# A Nanobody Against a Plastocyanin-Like Domain

A tryptophan on a β-strand, its broad indole ring available to a partner, was the most distinctive residue of this site. Other strand residues and a glycine-rich loop completed the surface. The target was a plastocyanin-like domain-containing protein from Candidatus Rokubacteria bacterium, and the binder was a 120-residue nanobody.

Target sequence: MRVLLFFLLLVPGLGGCGRGGEVARKEFQLTLRQGALPADQQVIRVHQGDEVILRWTTDEPRSIHLHGHDIEKQLTPGAAVAMWFVARATGRFPIMLHGQQEGDEPILGYLEVYPR

Starting nanobody: QVQLQESGGGLVQPGGSLRLSCAASGSTVSFDAWGWYRQDPGKGRELVALILKDGRATYAGSVKGRFTISRDNAKNTVYLEMSSLKPEDTAVYYCNAKLLSRNELLREFWGQGTQVTVSS

Folding the sequences together gives this model.
């Protein structure tokens, strides 16, 4: 009786490492159009202790808030706006678009801060 | 125009010490943060140490306990005290200064780099 062995092919992730998973500078370009981010910009993954720079551009004036690091920025067309911080708290933090009505704060995406 | 000038690099034996300095000229503004970064040939720059306006510092894990960043606001200068140096600390070291304007635009200034070589 021959047992069929299924080999699961594990695709190794391609990750750049500096000196053994060191704290790094991470930069992200975020393009807000009609109050939304493209799908590939909606989750920002960093590690605890990283220096993080989120560079925002927008097609219309907007106000946004990053939870967990308590950063609020006004975005104006024609100029990039930087959120610069050190990612100290681990977790998953929503980035909110401020609406004109209380409770109208759509989620643009998330900052995910992983333990080192 | 703001210019950053590093000094204090050189050749040192393993276990040795160096003190890097970086002075800003062309402005009297107080920067929001200073940093030291290092780069191996053919690779990107990696963060070594960062110091905020309030004096809080962040270090790469590989240098924590061996390196100390400090700032002298009166001299518009940042320092990196490096001790217990290892061959893997060999790199070009760049200073960086950060300024957040009233318009919330991040401005960064970079030095030209100073070579640190740790070899017997």
């Amino acid at each position: 009786m021959r047992v069929l062995l299924f080999f699961l092919l594990l695709v190794p992730g391609l990750g750049g490492c500096g000196r053994g998973g060191e704290v790094a500078r991470k930069e992200f370009q975020l393009t807000l159009r009609q109050g939304a981010l493209p799908a590939d910009q909606q989750v920002i993954r960093v590690h605890q202790g990283d220096e993080v720079i989120l560079r925002w551009t927008t097609d219309e004036p907007r106000s946004i808030h990053l939870h967990g690091h308590d950063i609020e920025k006004q975005l104006t067309p024609g100029a990039a706006v930087a959120m610069w911080f050190v990612a100290r708290a681990t977790g998953r933090f929503p980035i909110m678009l401020h609406g004109q009505q209380e409770g109208d704060e759509p989620i643009l995406g998330y900052l995910e801060v992983y333990p080192r | 125009q703001v210019q950053l000038q590093e000094s204090g690099g050189g050749l040192v034996q393993p276990g040795g010490s160096l003190r890097l300095s970086c002075a800003a000229s062309g402005s009297t503004v107080s920067f929001d943060a200073w940093g030291w970064y290092r780069q191996d040939p053919g690779k990107g720059r990696e963060l070594v140490a960062l110091i905020l306006k309030d004096g809080r510092a962040t270090y790469a894990g590989s240098v924590k306990g061996r390196f100390t960043i400090s700032r002298d606001n009166a001299k518009n200068t940042v320092y990196l005290e490096m001790s217990s140096l290892k061959p893997e600390d060999t790199a070009v070291y760049y200073c960086n200064a950060k300024l957040l304007s009233r318009n919330e635009l991040l401005r960064e200034f970079w030095g030209q780099g100073t070579q640190v070589t740790v070899s017997s």

All structures and outcomes below came from a structural model and, though plausible, remain unverified by experiment. Numbering is sequential along each chain and follows no antibody scheme.

Initially, binder residues A33, L50, L52, K98 and L106 surrounded target W84, while binder Y37 and K98 engaged target E51. Each design added mutations to the best nanobody so far, called the incumbent, and was compared with it.

## The tryptophan and its neighbours

The first design carried L50F, replacing a CDR2 leucine that lay against target W84. Predicted affinity fell, and the starting nanobody remained the incumbent. The variant could not be placed reliably on the target, but a rigid phenyl ring may have fitted this space less well than leucine.

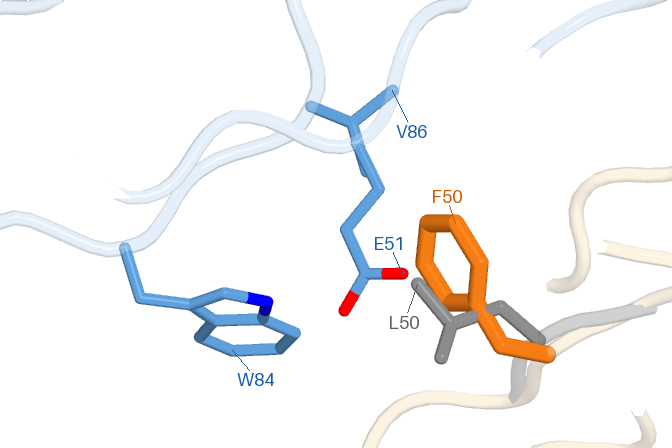
L50F overlaid on the earlier pose near target E51, W84 and V86, with the old side chain gray, the new one orange and target residues blue. The close-ups each come from a single predicted structure, whose polar contacts are dashed; the description keeps to bonds found in a majority of the models.

L50R+L52M exchanged both CDR2 leucines touching target W84. The result was a large predicted loss, and the pair was dropped. No dependable binding geometry emerged. Burying a charge beside the indole could have been costly, although the methionine may also have contributed.

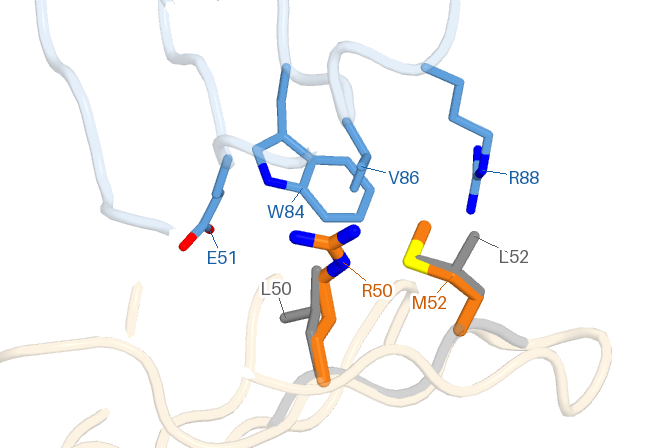
L50R+L52M overlaid on the earlier pose, with target E51, W84, V86 and R88.

T58G removed a CDR2 side chain that only grazed target G49, V86 and R88. This design outperformed the start in silico and became the incumbent. The binder shifted, bringing G58 close to target G20, G21 and V23. Binder L47 now met target V23 and R25, and binder L52 reached V86, although binder S62 lost a hydrogen bond to E22. Removing the threonine probably let the surfaces settle closer together.

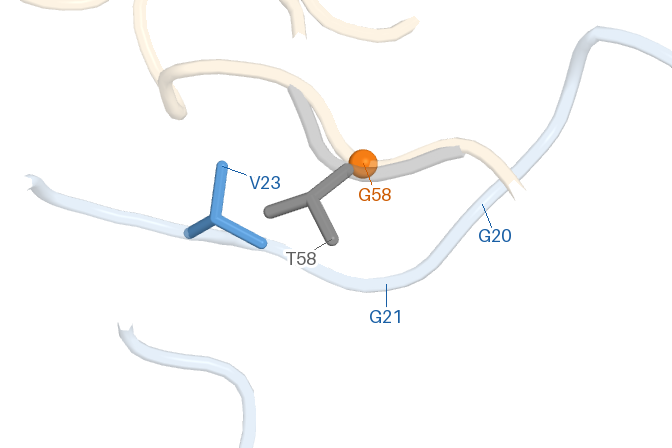
T58G, with the old binder overlaid on the new pose beside target G20, G21 and V23.

In CDR3, L100Y+L106I altered two leucines touching target W84. Binder L106 also contacted target I53 and A82, with a backbone hydrogen bond to the latter. Predicted affinity fell sharply, and the incumbent stayed. With no trustworthy pose, neither the bulkier tyrosine nor the β-branched isoleucine could be singled out.

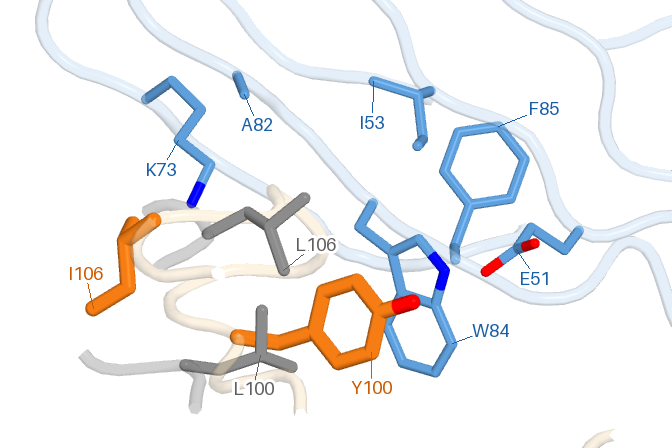
L100Y+L106I overlaid on the earlier pose, with target residues including I53, A82 and W84.

## The glycine-rich loop and the interface rim

Y59W+E104Q came next. Binder Y59 rested on target R19 and G20 and made backbone hydrogen bonds to G21 and V23, while binder E104 touched I71 and bonded to K73. Predicted affinity was essentially unchanged, and neither mutation was kept. Binder W59 preserved the backbone bonds, and Q104 kept I71 but lost the K73 bond. The pairing at 59 apparently did not require tyrosine.

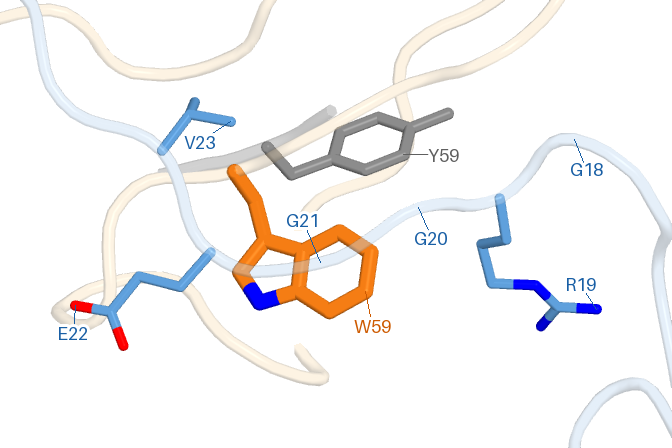
Y59W beside the target segment from G18 to V23.

A33Y+Y59H replaced the same tyrosine together with a CDR1 alanine touching target W84. The variant was a far poorer predicted binder and was discarded. Its placement was uncertain. Tyrosine at 33 may have crowded the indole, but the histidine's share was unknown.

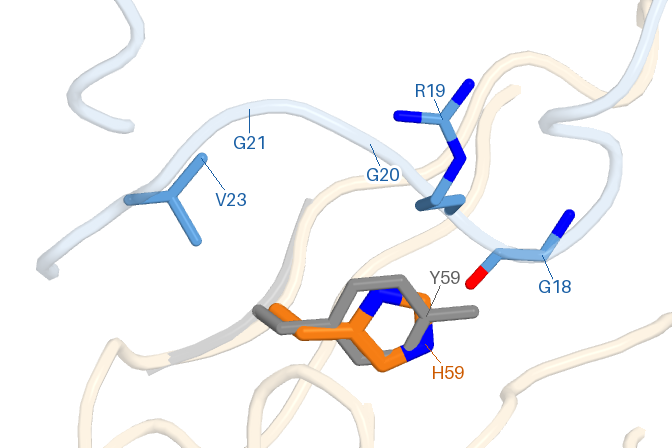
Y59H overlaid on the earlier pose near target R19, G20, G21 and V23.

R56W+Y59L again replaced the tyrosine on the target loop, along with a binder arginine lying against the like-charged target R88. Predicted affinity rose, and both mutations entered the incumbent. Binder W56 spread over target V23, G49, V86 and R88, L59 kept the backbone bonds, and binder D54 gained a salt bridge to R88. Exchanging repulsion for a broad aromatic contact was a plausible cause, though the mutations were not tested separately.

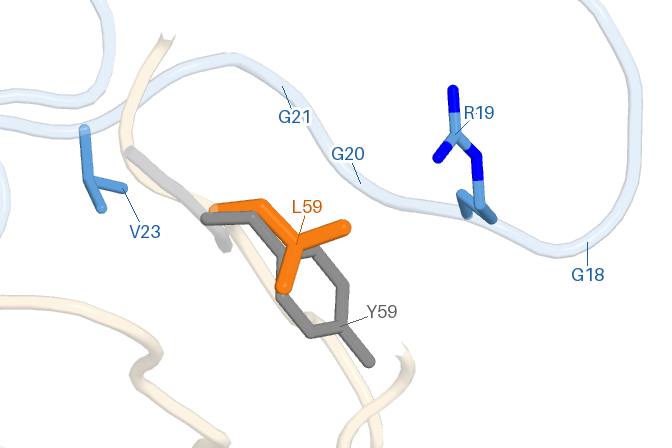
Y59L beside target G18, R19, G20, G21 and V23.

In A57Q+N103R, the binder alanine had formed backbone bonds with target G20 and G21, whereas the asparagine had no persistent contact. The design was neither a better nor a poorer predicted binder, so the incumbent stood. Binder Q57 touched target R19 but lost the G21 bond, and R103 merely brushed K73. These small changes may have cancelled out.

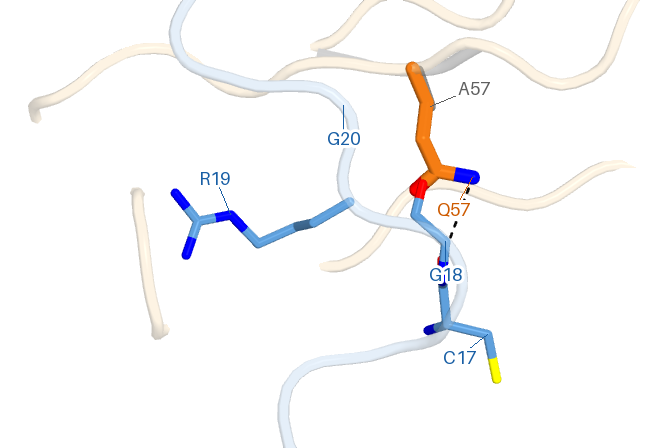
A57Q near target C17, G18, R19 and G20.

S30N changed a CDR1 serine that made no lasting contact with the target. Predicted affinity held level, and the mutation was not retained. The asparagine also stayed clear of the target, which presumably explained the indifference.

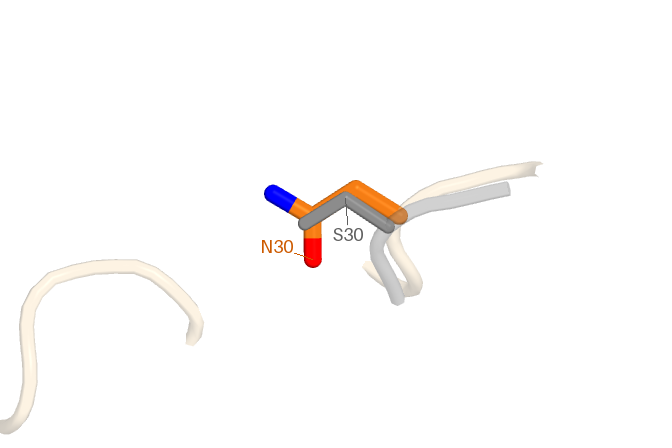
S30N, with no target residue near enough to be drawn.

A57T+G58S enlarged the binder alanine bonded to target G20 and G21 and the glycine skimming those residues and V23. The pair was expected to hurt and was set aside. In a shifted pose, binder S58 bonded to the backbone of target G49, but T57 disengaged, W56 left V23 and G49, and L59 lost its G21 bond. The added bulk seemed to push CDR2 off the loop.

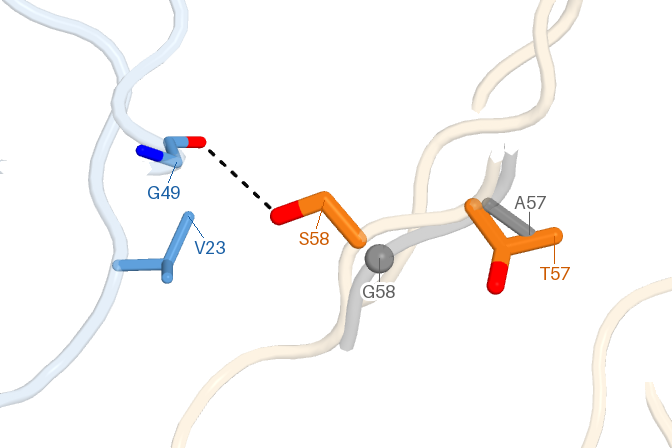
A57T+G58S, with the old binder overlaid on the new pose near target V23 and G49.

G58N+L59Y replaced that glycine again, along with the leucine whose backbone paired with target G21 and V23. It underperformed in silico, leaving the incumbent in place. Binder N58 bonded to the target G49 backbone, but Y59 lost the pairing, and both L47 and W56 left target V23. Since tyrosine had paired well beside glycine earlier, the side chain at 58 was the likelier cause.

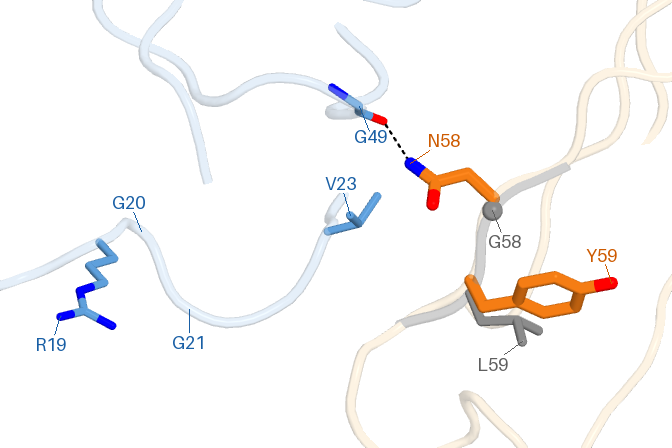
G58N+L59Y near target R19, G20, G21, V23 and G49.

## The strands facing CDR3 and the patch facing CDR2

L59P+L100N altered the binder leucine paired with target G21 and V23 and the one touching W84. This brought a predicted gain, and the design became the incumbent. Binder P59, lacking an amide hydrogen, kept only the V23 bond. N100 still touched target W84 and now also hydrogen-bonded to its backbone. Nearby, binder S101 bonded to target K73 and R102 formed a salt bridge with D70, suggesting that CDR3 had become better anchored.

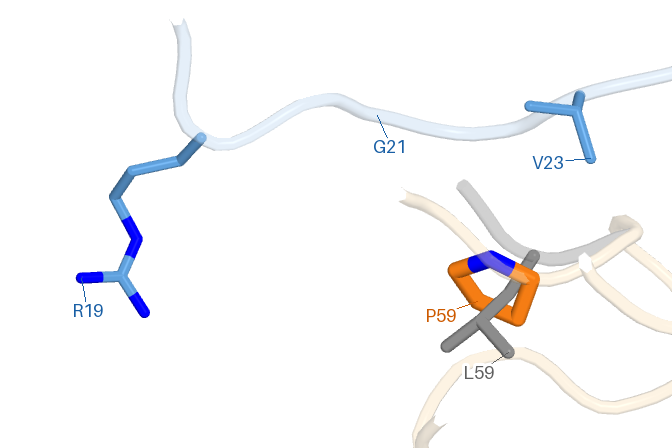
L59P beside target R19, G21 and V23.

N100L+S101E replaced the binder residues bonded to target W84 and K73. Predicted affinity dropped, and the pair was rejected. Binder L100 touched the indole without a hydrogen bond, E101 made no sustained contact, and R102 lost its links to target D70 and E72. These neighbouring polar contacts appeared to depend on one another.

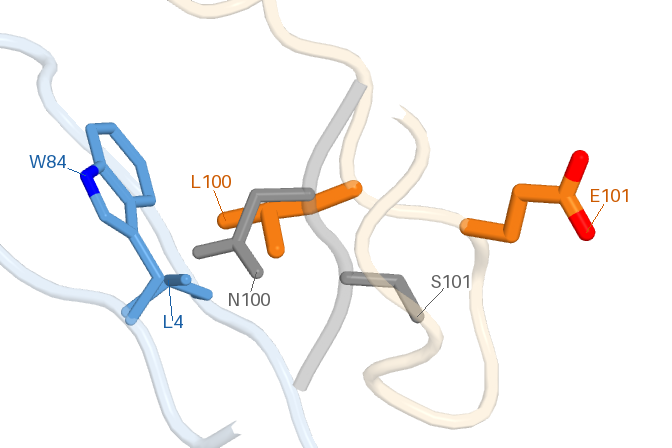
N100L+S101E, with the old binder overlaid on the new pose near target L4 and W84.

L50Q+N103D changed a binder leucine now resting against target E51 and an asparagine in glancing contact with E72 and K73. The variant underperformed badly in silico and was not kept. The model found no convincing pose. Position 50 may have needed leucine's compact, nonpolar shape, and aspartate at 103 may have been repelled by target E72.

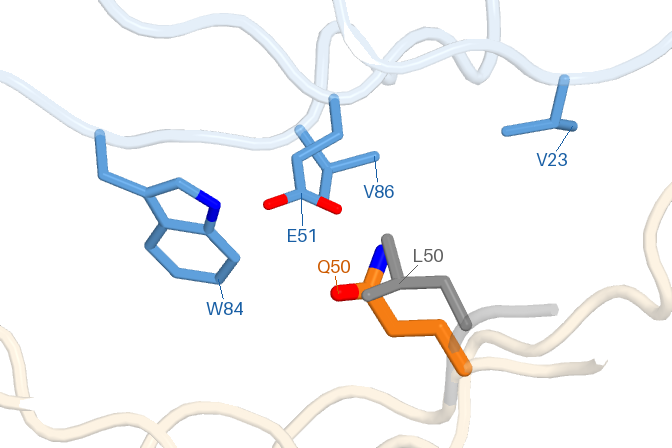
L50Q among target V23, E51, W84 and V86.

W56N+E104D shortened the binder tryptophan covering target G20, V23, G49, V86 and R88, and the glutamate bonded to K73. A large predicted loss followed, so the incumbent stayed. Binder D104 preserved its bond, but N56 only skimmed target G20, and binder L52 and A57 lost contacts with R88 and G21, respectively. Removal of the broad ring was the more probable explanation.

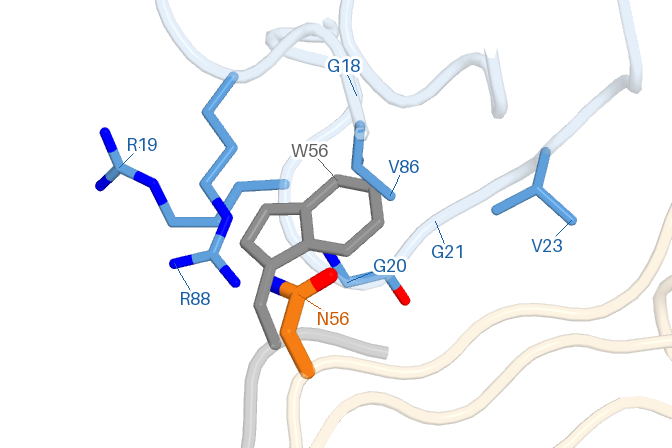
W56N near target G20, V23, V86 and R88.

G58K+R102L replaced the binder glycine near target G21 and V23 and the arginine that formed salt bridges with D70 and E72. The pair was expected to hurt severely and was discarded. The binder moved, placing K58 against target G49 and near the like-charged R116, while W56 left G20 and V23. Binder L102 held no stable contact. Both ends of the interface were disturbed, so either mutation could have been responsible.

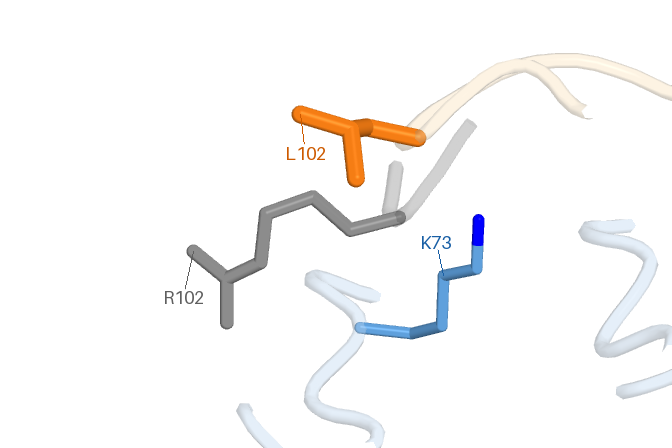
R102L, with the old binder overlaid on the new pose near target K73.

N100L alone replaced the asparagine that touched target W84 and bonded to its backbone. The result was a poorer predicted binder, and N100 was retained. Leucine kept the ring contact but not the hydrogen bond, and binder S101 and R102 lost their hold on target K73 and D70. This isolated the value of the asparagine, which probably helped to position the residues after it.

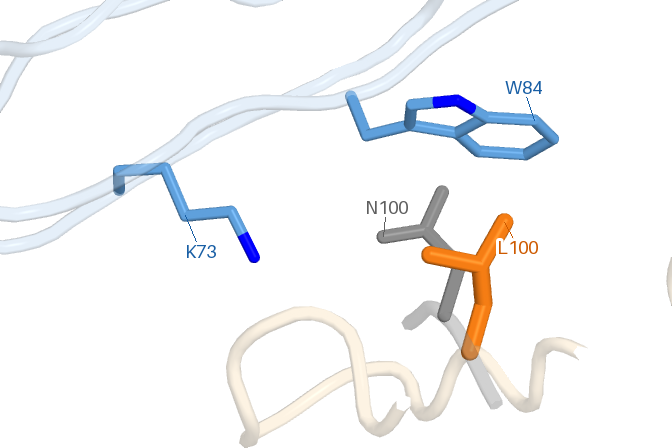
N100L beside target K73 and W84.

D54F replaced the binder aspartate that formed a salt bridge with target R88. Predicted affinity fell, and the incumbent was unchanged. The phenylalanine found no lasting partner, and binder L52 also parted from R88. The negative charge had probably helped to hold that arginine against CDR2.

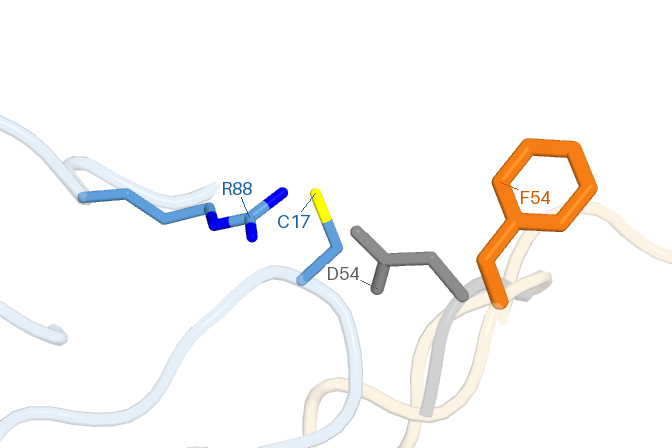
D54F near target C17 and R88.

D54R+N100Y changed the binder residues bonded to target R88 and W84. Predicted affinity fell steeply, and neither mutation was adopted. In a displaced pose, binder Y100 bonded to the backbone of target A82 and W84, but R54 made no regular contact, and L52, W56 and A57 each lost contacts. The new bonding apparently could not offset the lost salt bridge and loosened CDR2.

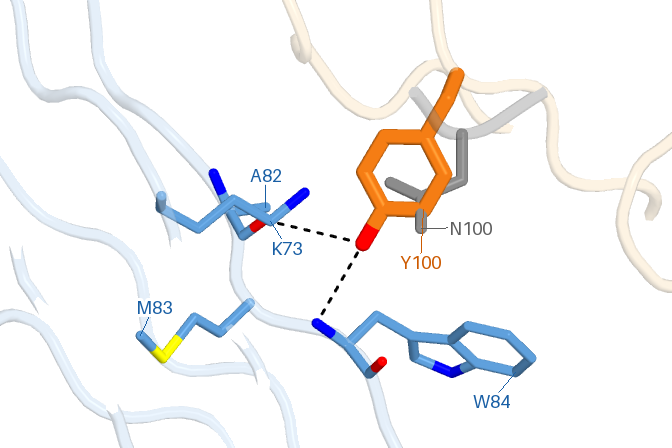
N100Y, with the old binder overlaid on the new pose near target K73, A82, M83 and W84.

## What the target asked of a binder

The best design overall was the incumbent established by L59P+L100N. It differed from the start by R56W+T58G+Y59P+L100N and was a far better predicted binder, with a confidently modelled interface.

Final nanobody: QVQLQESGGGLVQPGGSLRLSCAASGSTVSFDAWGWYRQDPGKGRELVALILKDGWAGPAGSVKGRFTISRDNAKNTVYLEMSSLKPEDTAVYYCNAKLNSRNELLREFWGQGTQVTVSS

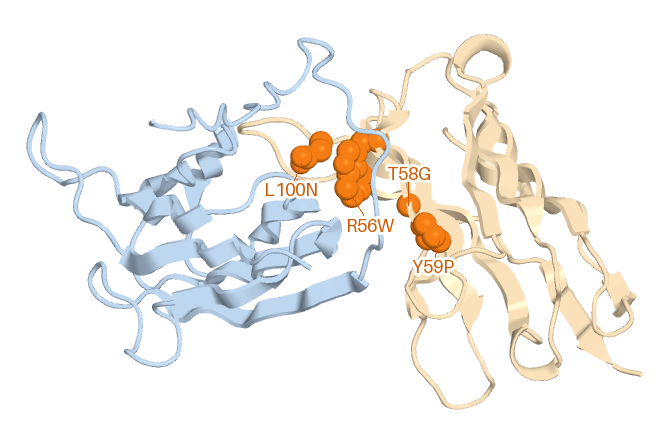
The final complex, with the target pale blue, the binder pale orange and side chains that differ from the start shown as orange spheres.

Around target W84, the predictions favored asparagine at binder position 100, able to touch the ring and bond to the backbone. A33, K98 and L106 completed that contact, while binder Y37, L50 and K98 met target E51. Further along CDR3, arginine at 102 suited the acidic target residues D70 and E72.

In CDR2, the predictions favored a broad aromatic at 56 over target V23, G49, V86 and R88, an acidic residue at 54 opposite R88, and glycine at 58 for close approach to the loop. Position 59 contributed mainly through its backbone and accepted varied side chains.

The changes to avoid, on these predictions, were any side chain at 58, replacement of L50, and loss of the aspartate at 54 or the asparagine at 100. Bulk at 33, a small residue at 56 and a nonpolar one at 102 also looked unfavorable, although each was tested only alongside another mutation.